# Antibody Fv variants against a HicA family toxin

The target is a bacterial HicA family toxin of a type II toxin-antitoxin system: MPVTYDQFRQVLRKLGYELVRSRKHETWRLKLPDGTERTVRVSHQHGRDIPPPIFAEMLRQAGMTRDEFERWRRDP

The starting Fv, with heavy (HC) and light (LC) chains each numbered sequentially: VH: QVQLVQSGAEVKKPGSSVKVSCKASGYGAFEYPISWVRQAPGQGLEWIGGIAPLLRTANYNAKFQGRVTITVDKSTTTAYMELSSLRSEDTAVYFCARSDYYLRFGALDVWGQGTTVTVSS VL: DIQMTQSPSSLSASVGDRVTITCKASQSIEDKLAWYQQKPGKAPKFLIYAASNLYSGVPDRFSGSGSGTDFTLTISSLQPEDFATYFCQQYSYSPLTFGQGTKLEIK

The predicted pose of the binder on its target:
């Protein structure tokens, strides 16, 4: 199932990530309640499908599984 | 439709503890962090702390650190807030409220009805 | 801790009036500001998130604006059910903090 960069950004927002830097790539950051942080690098592209290897890496950076991503993507 | 229903009013003596429950109902209700907020008579709102059920991580306002424990029971979809060493200034209405983010504390979009705790000798 | 200061502390207004309430943060909270309405004996009711986004079911006479440290809640045409106390709340930093409230009374 193809996923666009904008769809990934929307899931990051629902999780509580914030865009903190926008240079070559966007850097999205989440400060968890225990004080630890996660960061996800996102290409500046909009509306394009994420190549599968890049999608897998973005999921790993976000600390989520594909099933979790799909669950949150469908949550209104 | 998400609802948060809290336990009933409590009258306590100084030095004792109180444990307030917050039962979440509705589809997906327990997937969001739960915050606890209190309001003393005639005063504003004060965040006590909260818990993210997906992470099982609690976070506390430093003002209450050491006196408050926030927990969850996922089998009953209930969050609890226990405040110990009660003083008269702990007299307030205690609310639970749901955050609008999954993994951090955010805006509080659904509120419980409130639980009045009165601390008097 | 981020201090949230509301102005005014209270105001009197008539039905149909345009009302503006401000909220100032002691440091930048970006757009991470919410507004709540509270009536006596009731829990706060969620109105606005991310400074300007109206929560589902909230009348469009309510609007929010601002970013950084200065924020505004506006009610464009006051209705009888709008007499209440209004609170702002930041959620950029822990602990979450609220403004002291603005009591809106009927004139």
């Amino acid at each position: 199932m193809p996923v666009t960069y904008d769809q990934f950004r929307q899931v990051l927002r629902k999780l509580g990530y914030e865009l903190v830097r926008s240079r070559k790539h966007e850097t999205w950051r989440l400060k968890l309640p225990d004080g630890t942080e996660r960061t996800v690098r996102v290409s500046h592209q909009h509306g394009r499908d994420i190549p599968p290897p890049i999608f897998a890496e973005m999921l790993r950076q976000a600390g989520m599984t594909r099933d979790e991503f799909e669950r949150w993507r469908r949550d209104p | 439709q998400v609802q948060l229903v809290q336990s009933g009013a409590e009258v306590k003596k100084p030095g004792s503890s109180v444990k307030v429950s917050c039962k979440a109902s509705g589809y997906g209700a327990f997937e969001y962090p739960i915050s606890w907020v209190r309001q003393a008579p005639g005063q504003g709102l004060e965040w006590i702390g909260g818990i993210a059920p997906l992470l099982r991580t609690a976070n506390y306002n430093a003002k209450f650190q050491g006196r408050v424990t926030i927990t969850v029971d996922k089998s009953t979809t209930t969050a609890y807030m226990e405040l110990s060493s009660l003083r008269s200034e702990d007299t307030a209405v205690y609310f639970c409220a749901r955050s609008d983010y999954y993994l951090r504390f955010g805006a509080l979009d659904v509120w419980g009805q409130g639980t009045t705790v009165t601390v008097s000798s | 801790d981020i201090q949230m200061t509301q102005s005014p502390s209270s105001l009197s207004a008539s039905v149909g009036d345009r009302v503006t309430i401000t909220c100032k943060a002691s440091q930048s909270i970006e757009d991470k500001l919410a507004w709540y309405q509270q009536k006596p004996g009731k829990a706060p009711k969620f109105l606005i998130y991310a400074a300007s986004n109206l929560y589902s079911g909230v009348p469009d006479r309510f609007s929010g604006s601002g970013s950084g440290t200065d924020f505004t809640l506006t009610i464009s045409s006051l209705q009888p059910e709008d007499f209440a106390t209004y609170f702002c709340q930041q959620y950029s930093y822990s602990p979450l903090t609220f403004g002291q409230g603005t009591k809106l009374e009927i004139k």

Every structure and effect described here comes from computational prediction, not measurement.

1. Problem: Claim: the HC L55I variant is predicted to bind better than the starting design. Agree or disagree? Solution: Disagree; predicted binding is about equal. In CDR-H2, leucine only grazes target L32 and P33, whereas isoleucine packs against both. The closer contact brings no evident gain, which suggests that either hydrophobic shape serves here. The starting design remains the running best.

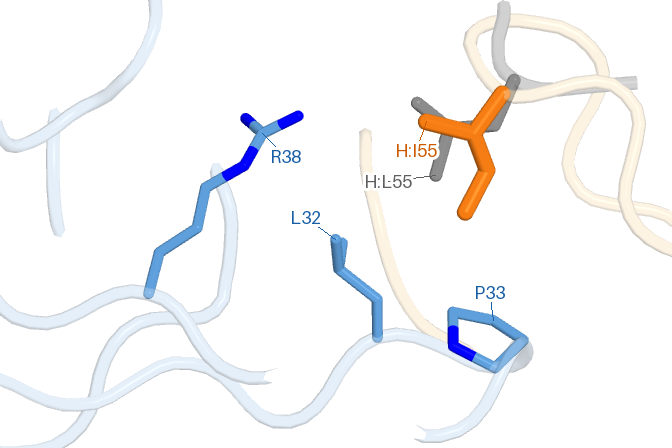
HC L55I beside target L32, P33 and R38, with the old side chain gray, the new one orange and target residues blue. In every panel, a dashed line is a polar contact in that particular model; the text counts only contacts that most of the models share.

2. Problem: Does the HC T57N variant retain less predicted affinity than the running best? Solution: Yes, it is predicted to retain less. This CDR-H2 threonine rests against target loop residues P33 and D34. Asparagine is more polar and lacks threonine's methyl group, so it may fit the proline ring less well, although its contacts cannot be modelled reliably. Threonine stays.

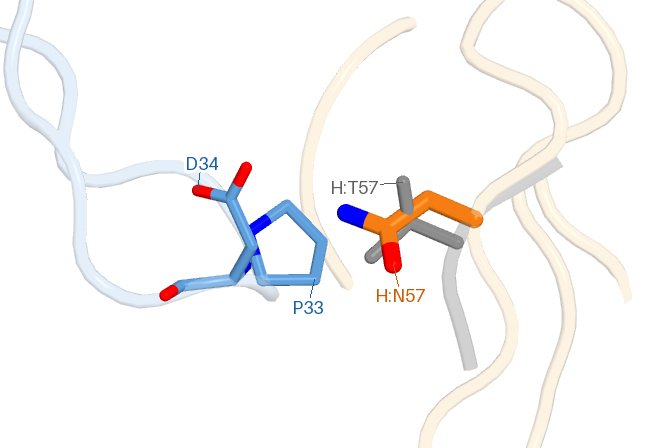
HC T57N with target P33 and D34.

3. Problem: How does HC F105Y/LC K32L alter the way the binder recognises the target? Solution: Predicted recognition worsens sharply. In the running best, HC F105 in CDR-H3 lies against target P33, and LC K32 in CDR-L1 against target E18. The variant's placement is uncertain. An added hydroxyl may be awkward beside the proline, and leucine removes a positive charge near an acid, but the two effects cannot be separated. Neither substitution is kept.

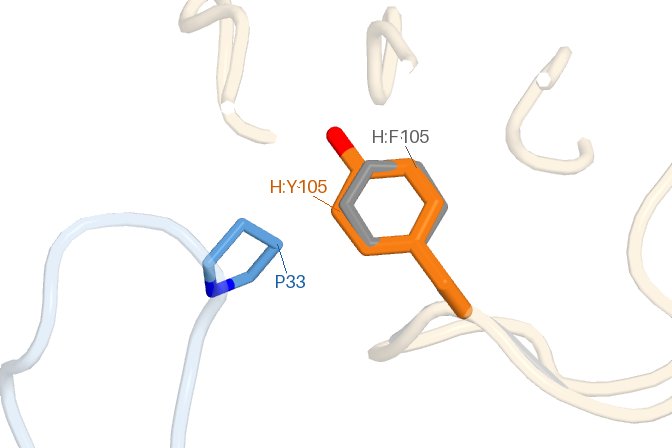
HC F105Y overlaid on the earlier design's pose, with target P33.

4. Problem: How would binding shift if the binder took on HC Y32R/LC S92K? Solution: It is predicted to strengthen greatly. In CDR-H1, tyrosine's hydrogen bond to target D75 gives way to an arginine salt bridge. In CDR-L3, serine has no lasting target contact, while the longer lysine reaches target E18 and forms another salt bridge. Both substitutions pair a positive side chain with a target acid, a plausible source of the gain, though their individual shares are unknown. This variant becomes the running best.

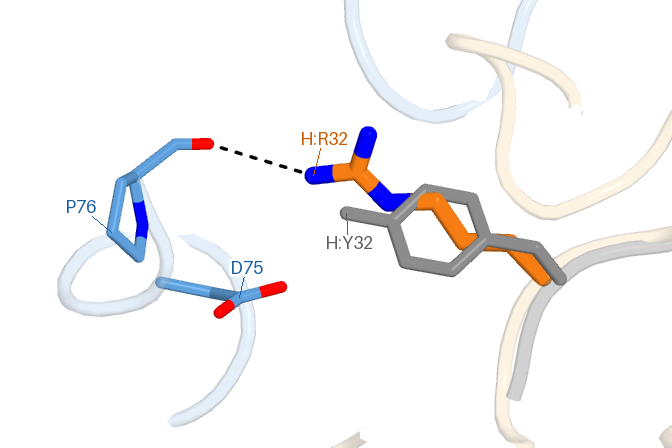
HC Y32R with target D75 and P76.

5. Problem: Would the HC E31Q variant be predicted to bind less well than the running best? Solution: Yes, much weaker binding is predicted. The CDR-H1 glutamate forms a salt bridge with R71 on a target helix; glutamine holds no stable contact. Since the two side chains are nearly the same size, the loss probably reflects the missing negative charge. Glutamate is retained.

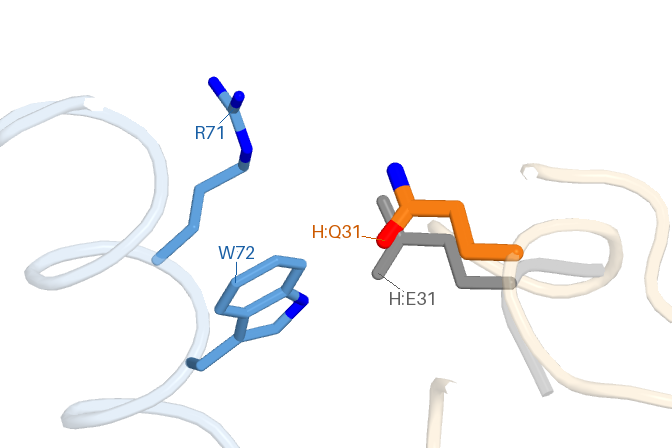
HC E31Q with target R71 and W72.

6. Problem: Claim: the HC Y102D/L103P variant is predicted to be a better binder than the running best. Agree or disagree? Solution: Disagree; predicted binding is far worse. In CDR-H3, HC Y102 makes a backbone-to-backbone hydrogen bond with target K14, packs against target K14, L15, W72 and D75, and hydrogen-bonds to that aspartate. HC L103 pairs its backbone with that of target L15 and nestles against target L15 and L30. The variant has no dependable pose. Aspartate replaces a broad ring with a small charged group, while proline restricts the backbone and lacks an amide hydrogen, so either could disrupt this stretch. The pair is dropped.

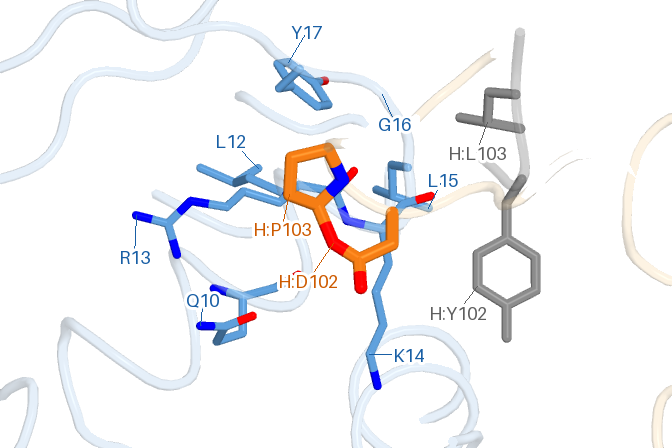
HC Y102D/L103P overlaid on the earlier design's pose, with target residues including R13, K14, L15 and G16.

7. Problem: Does the HC F105S variant retain less computed affinity than the running best? Solution: Yes, its predicted affinity is far lower. Phenylalanine meets target P33 in a favorable kind of pairing, aromatic ring against proline. Serine is probably too small and polar to supply that surface, though the variant cannot be placed with confidence. Phenylalanine stays.

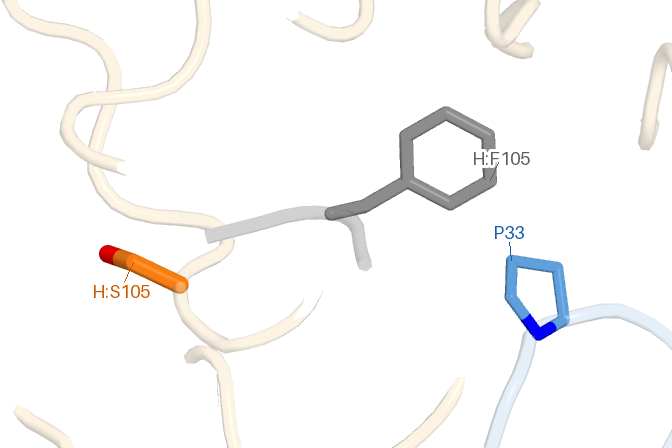
HC F105S superimposed on the earlier design's pose, with target P33.

8. Problem: How does HC Y102D alone alter recognition of the target? Solution: Modelled recognition becomes far worse. No reliable bound arrangement emerges, even with HC L103 intact. Aspartate presumably gives up the ring's packing against target L15 and W72 while bringing a negative charge near target D75. This substitution is enough for a large loss, so variant 6 cannot establish what its proline does. Tyrosine is retained.

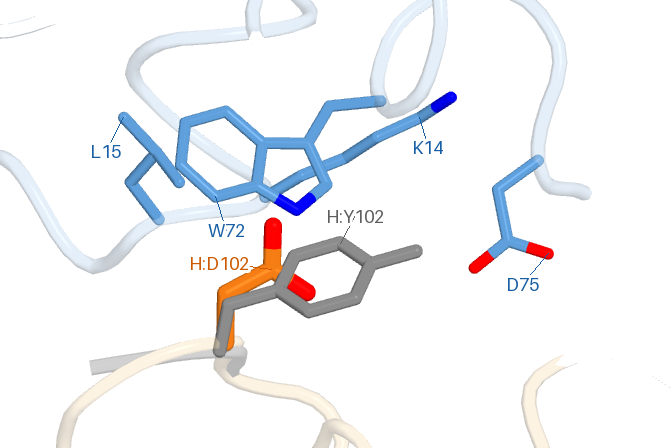
HC Y102D overlaid on the earlier design's pose, with target K14, L15, W72 and D75.

9. Problem: How would binding shift if the binder took on HC R104D? Solution: It is expected to weaken greatly. This CDR-H3 arginine hydrogen-bonds to the backbone of target G16, lies along target G16 and L30, and forms a salt bridge with target E18. Aspartate's position is unresolved, but it is likely too short for the same packing, and its charge would tend to repel target E18. Arginine stays.

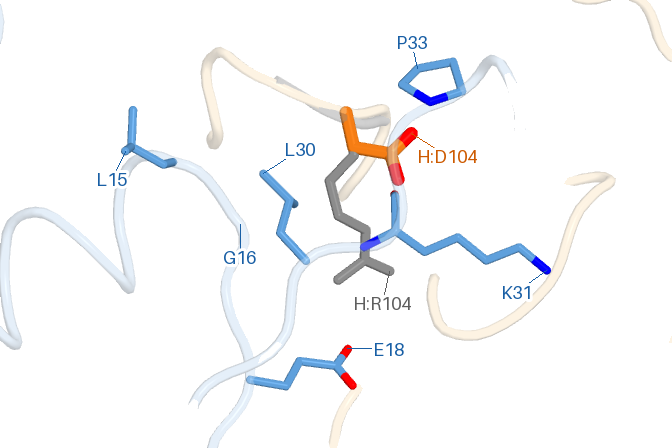
HC R104D superimposed on the earlier design's pose, with target residues including G16, E18 and L30.

10. Problem: Would the LC Y93D variant be expected to bind less well than the running best? Solution: No; better binding is predicted. Neither tyrosine nor aspartate at this CDR-L3 position keeps a consistent contact with the target, so the contacts do not explain the gain. LC Y93D joins HC Y32R/LC S92K in the running best.

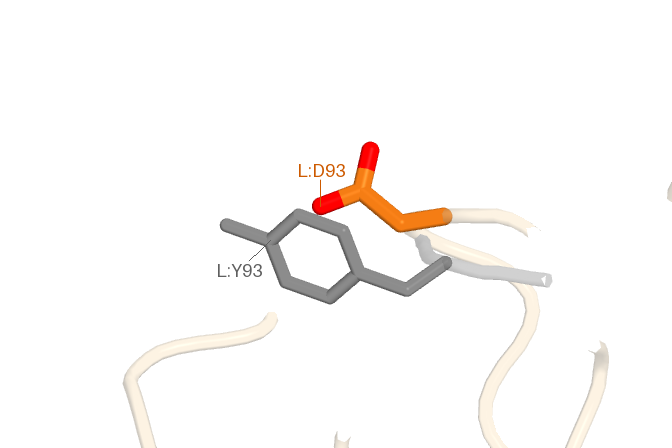
LC Y93D, with no target residue near enough to be drawn.

11. Problem: Claim: the LC E30K variant is predicted to be a better binder than the running best. Agree or disagree? Solution: Agree, its modelled binding is better. The CDR-L1 glutamate sits close to target E18, putting two negative charges together. Lysine only brushes that residue, so relief of repulsion is a likelier explanation than a new attraction. The gain comes even though HC R104 loses its salt bridge with target E18. LC E30K is carried forward.

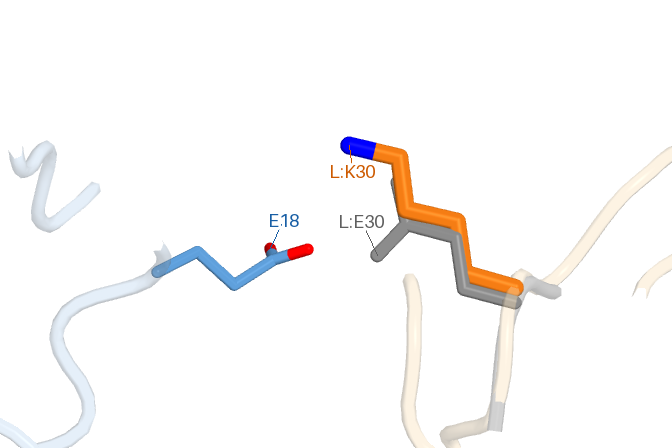
LC E30K with target E18.

12. Problem: Does the HC F30L variant retain less predicted affinity than the running best? Solution: No, its computed affinity is about the same. Neither side chain at this CDR-H1 position engages the target in a sustained way, so exchanging one hydrophobic residue for another probably leaves the interface undisturbed. The running best keeps phenylalanine.

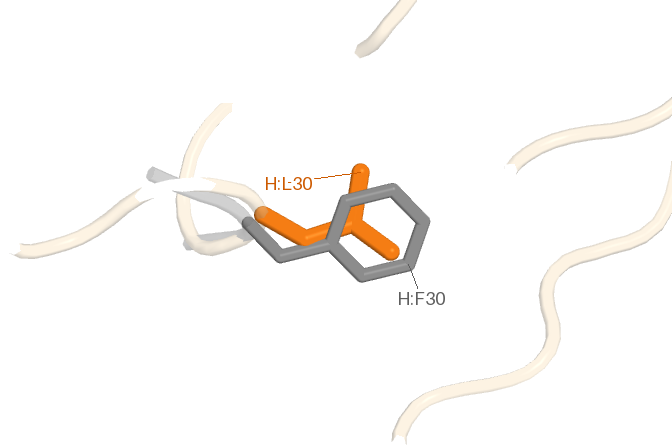
HC F30L, with no target residue close enough to show.

13. Problem: How does HC L103E/LC K92I alter recognition of the target? Solution: Predicted recognition deteriorates severely. In the running best, HC L103 sits against target L15 and L30, with a backbone hydrogen bond to the former, and LC K92 forms a salt bridge with target E18. The variant yields no trustworthy pose. Glutamate would bring charge into a hydrophobic patch, and isoleucine cannot form the salt bridge; either or both may be responsible. Neither is adopted.

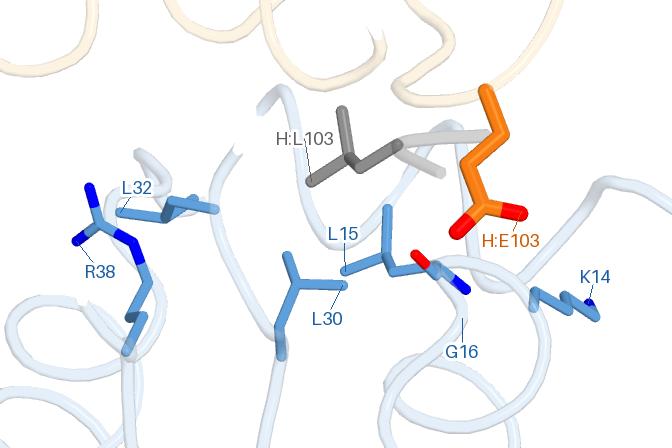
HC L103E with target residues including L15, L30 and L32.

14. Problem: How would binding shift if the binder took on LC K30S? Solution: It is predicted to stay about level. Serine, like lysine, makes only glancing contact with target E18. That a small neutral residue does as well supports the reading of variant 11: removing the acid seems to matter more than adding a positive charge. Lysine remains in the running best.

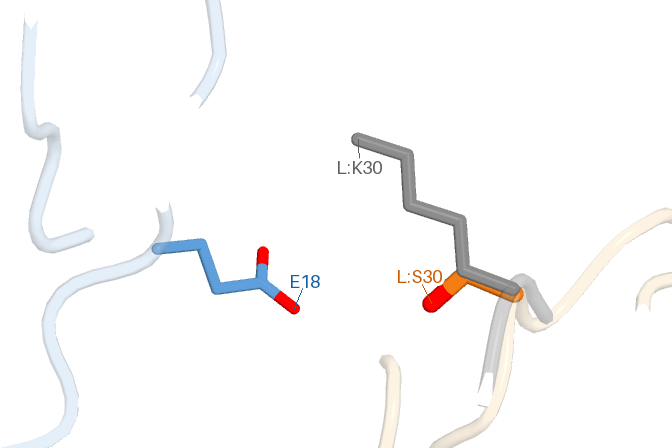
LC K30S with target E18.

15. Problem: Would the HC Y102S variant be expected to bind less well than the running best? Solution: Yes, weaker binding is predicted. Serine preserves the backbone pairing with target K14, adds a hydrogen bond to that residue's backbone, and still touches target L15 and W72. It loses the packing against target K14 and D75 and the hydrogen bond to the latter. Elsewhere, HC R32 gains a hydrogen bond to the backbone of target P76 and HC L103 gains packing against target L32, apparently without making up the difference. The loss is milder than with aspartate, perhaps because serine removes the ring without adding a negative charge. Tyrosine stays.

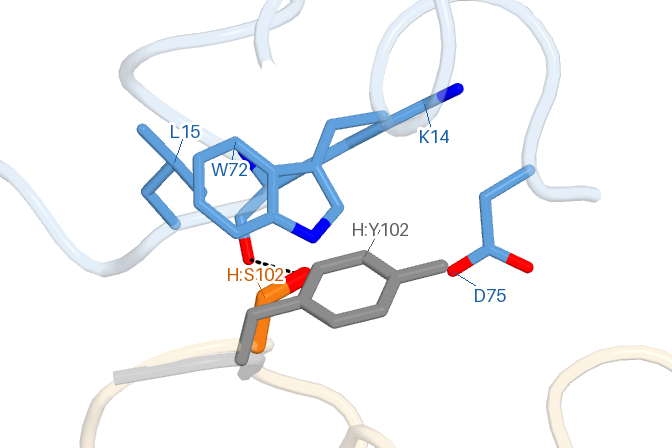
HC Y102S with target K14, L15, W72 and D75.

The best design overall is variant 11, which carries HC Y32R and LC E30K/S92K/Y93D and is predicted to bind far better than the start: VH: QVQLVQSGAEVKKPGSSVKVSCKASGYGAFERPISWVRQAPGQGLEWIGGIAPLLRTANYNAKFQGRVTITVDKSTTTAYMELSSLRSEDTAVYFCARSDYYLRFGALDVWGQGTTVTVSS VL: DIQMTQSPSSLSASVGDRVTITCKASQSIKDKLAWYQQKPGKAPKFLIYAASNLYSGVPDRFSGSGSGTDFTLTISSLQPEDFATYFCQQYKDSPLTFGQGTKLEIK

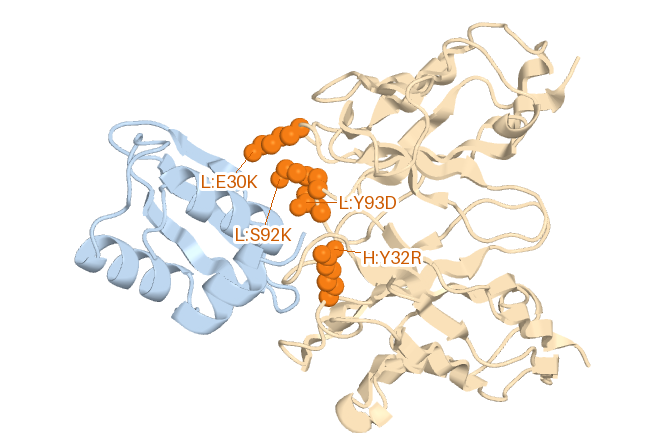
The whole final complex, with the target pale blue, the binder pale orange and the side chains that differ from the start as orange spheres.

The predictions favor an interface built around CDR-H3. In the confidently modelled final complex, HC Y102 and L103 pair their backbones with target K14 and L15. Tyrosine is preferred at HC 102, and leucine at HC 103 appears to suit target L15 and L30. HC 104 favors long, positive arginine over aspartate beside target G16 and L30. Around target P33, the preferred residues are phenylalanine at HC 105 and threonine at HC 57.

Around this core, the predictions favor complementary charge: an acid at HC 31 for target R71 and, tested together, positive side chains at HC 32 for target D75 and LC 92 for target E18. Lysine and serine both serve at LC 30, and aspartate is favored at LC 93 for reasons the contacts do not reveal. Conservative hydrophobic exchanges at HC 30 and HC 55 matter little. The changes to avoid, on these predictions, are acids at HC 102, HC 104 or LC 30, loss of the charge at HC 31, and small polar replacements for the rings at HC 102 and HC 105.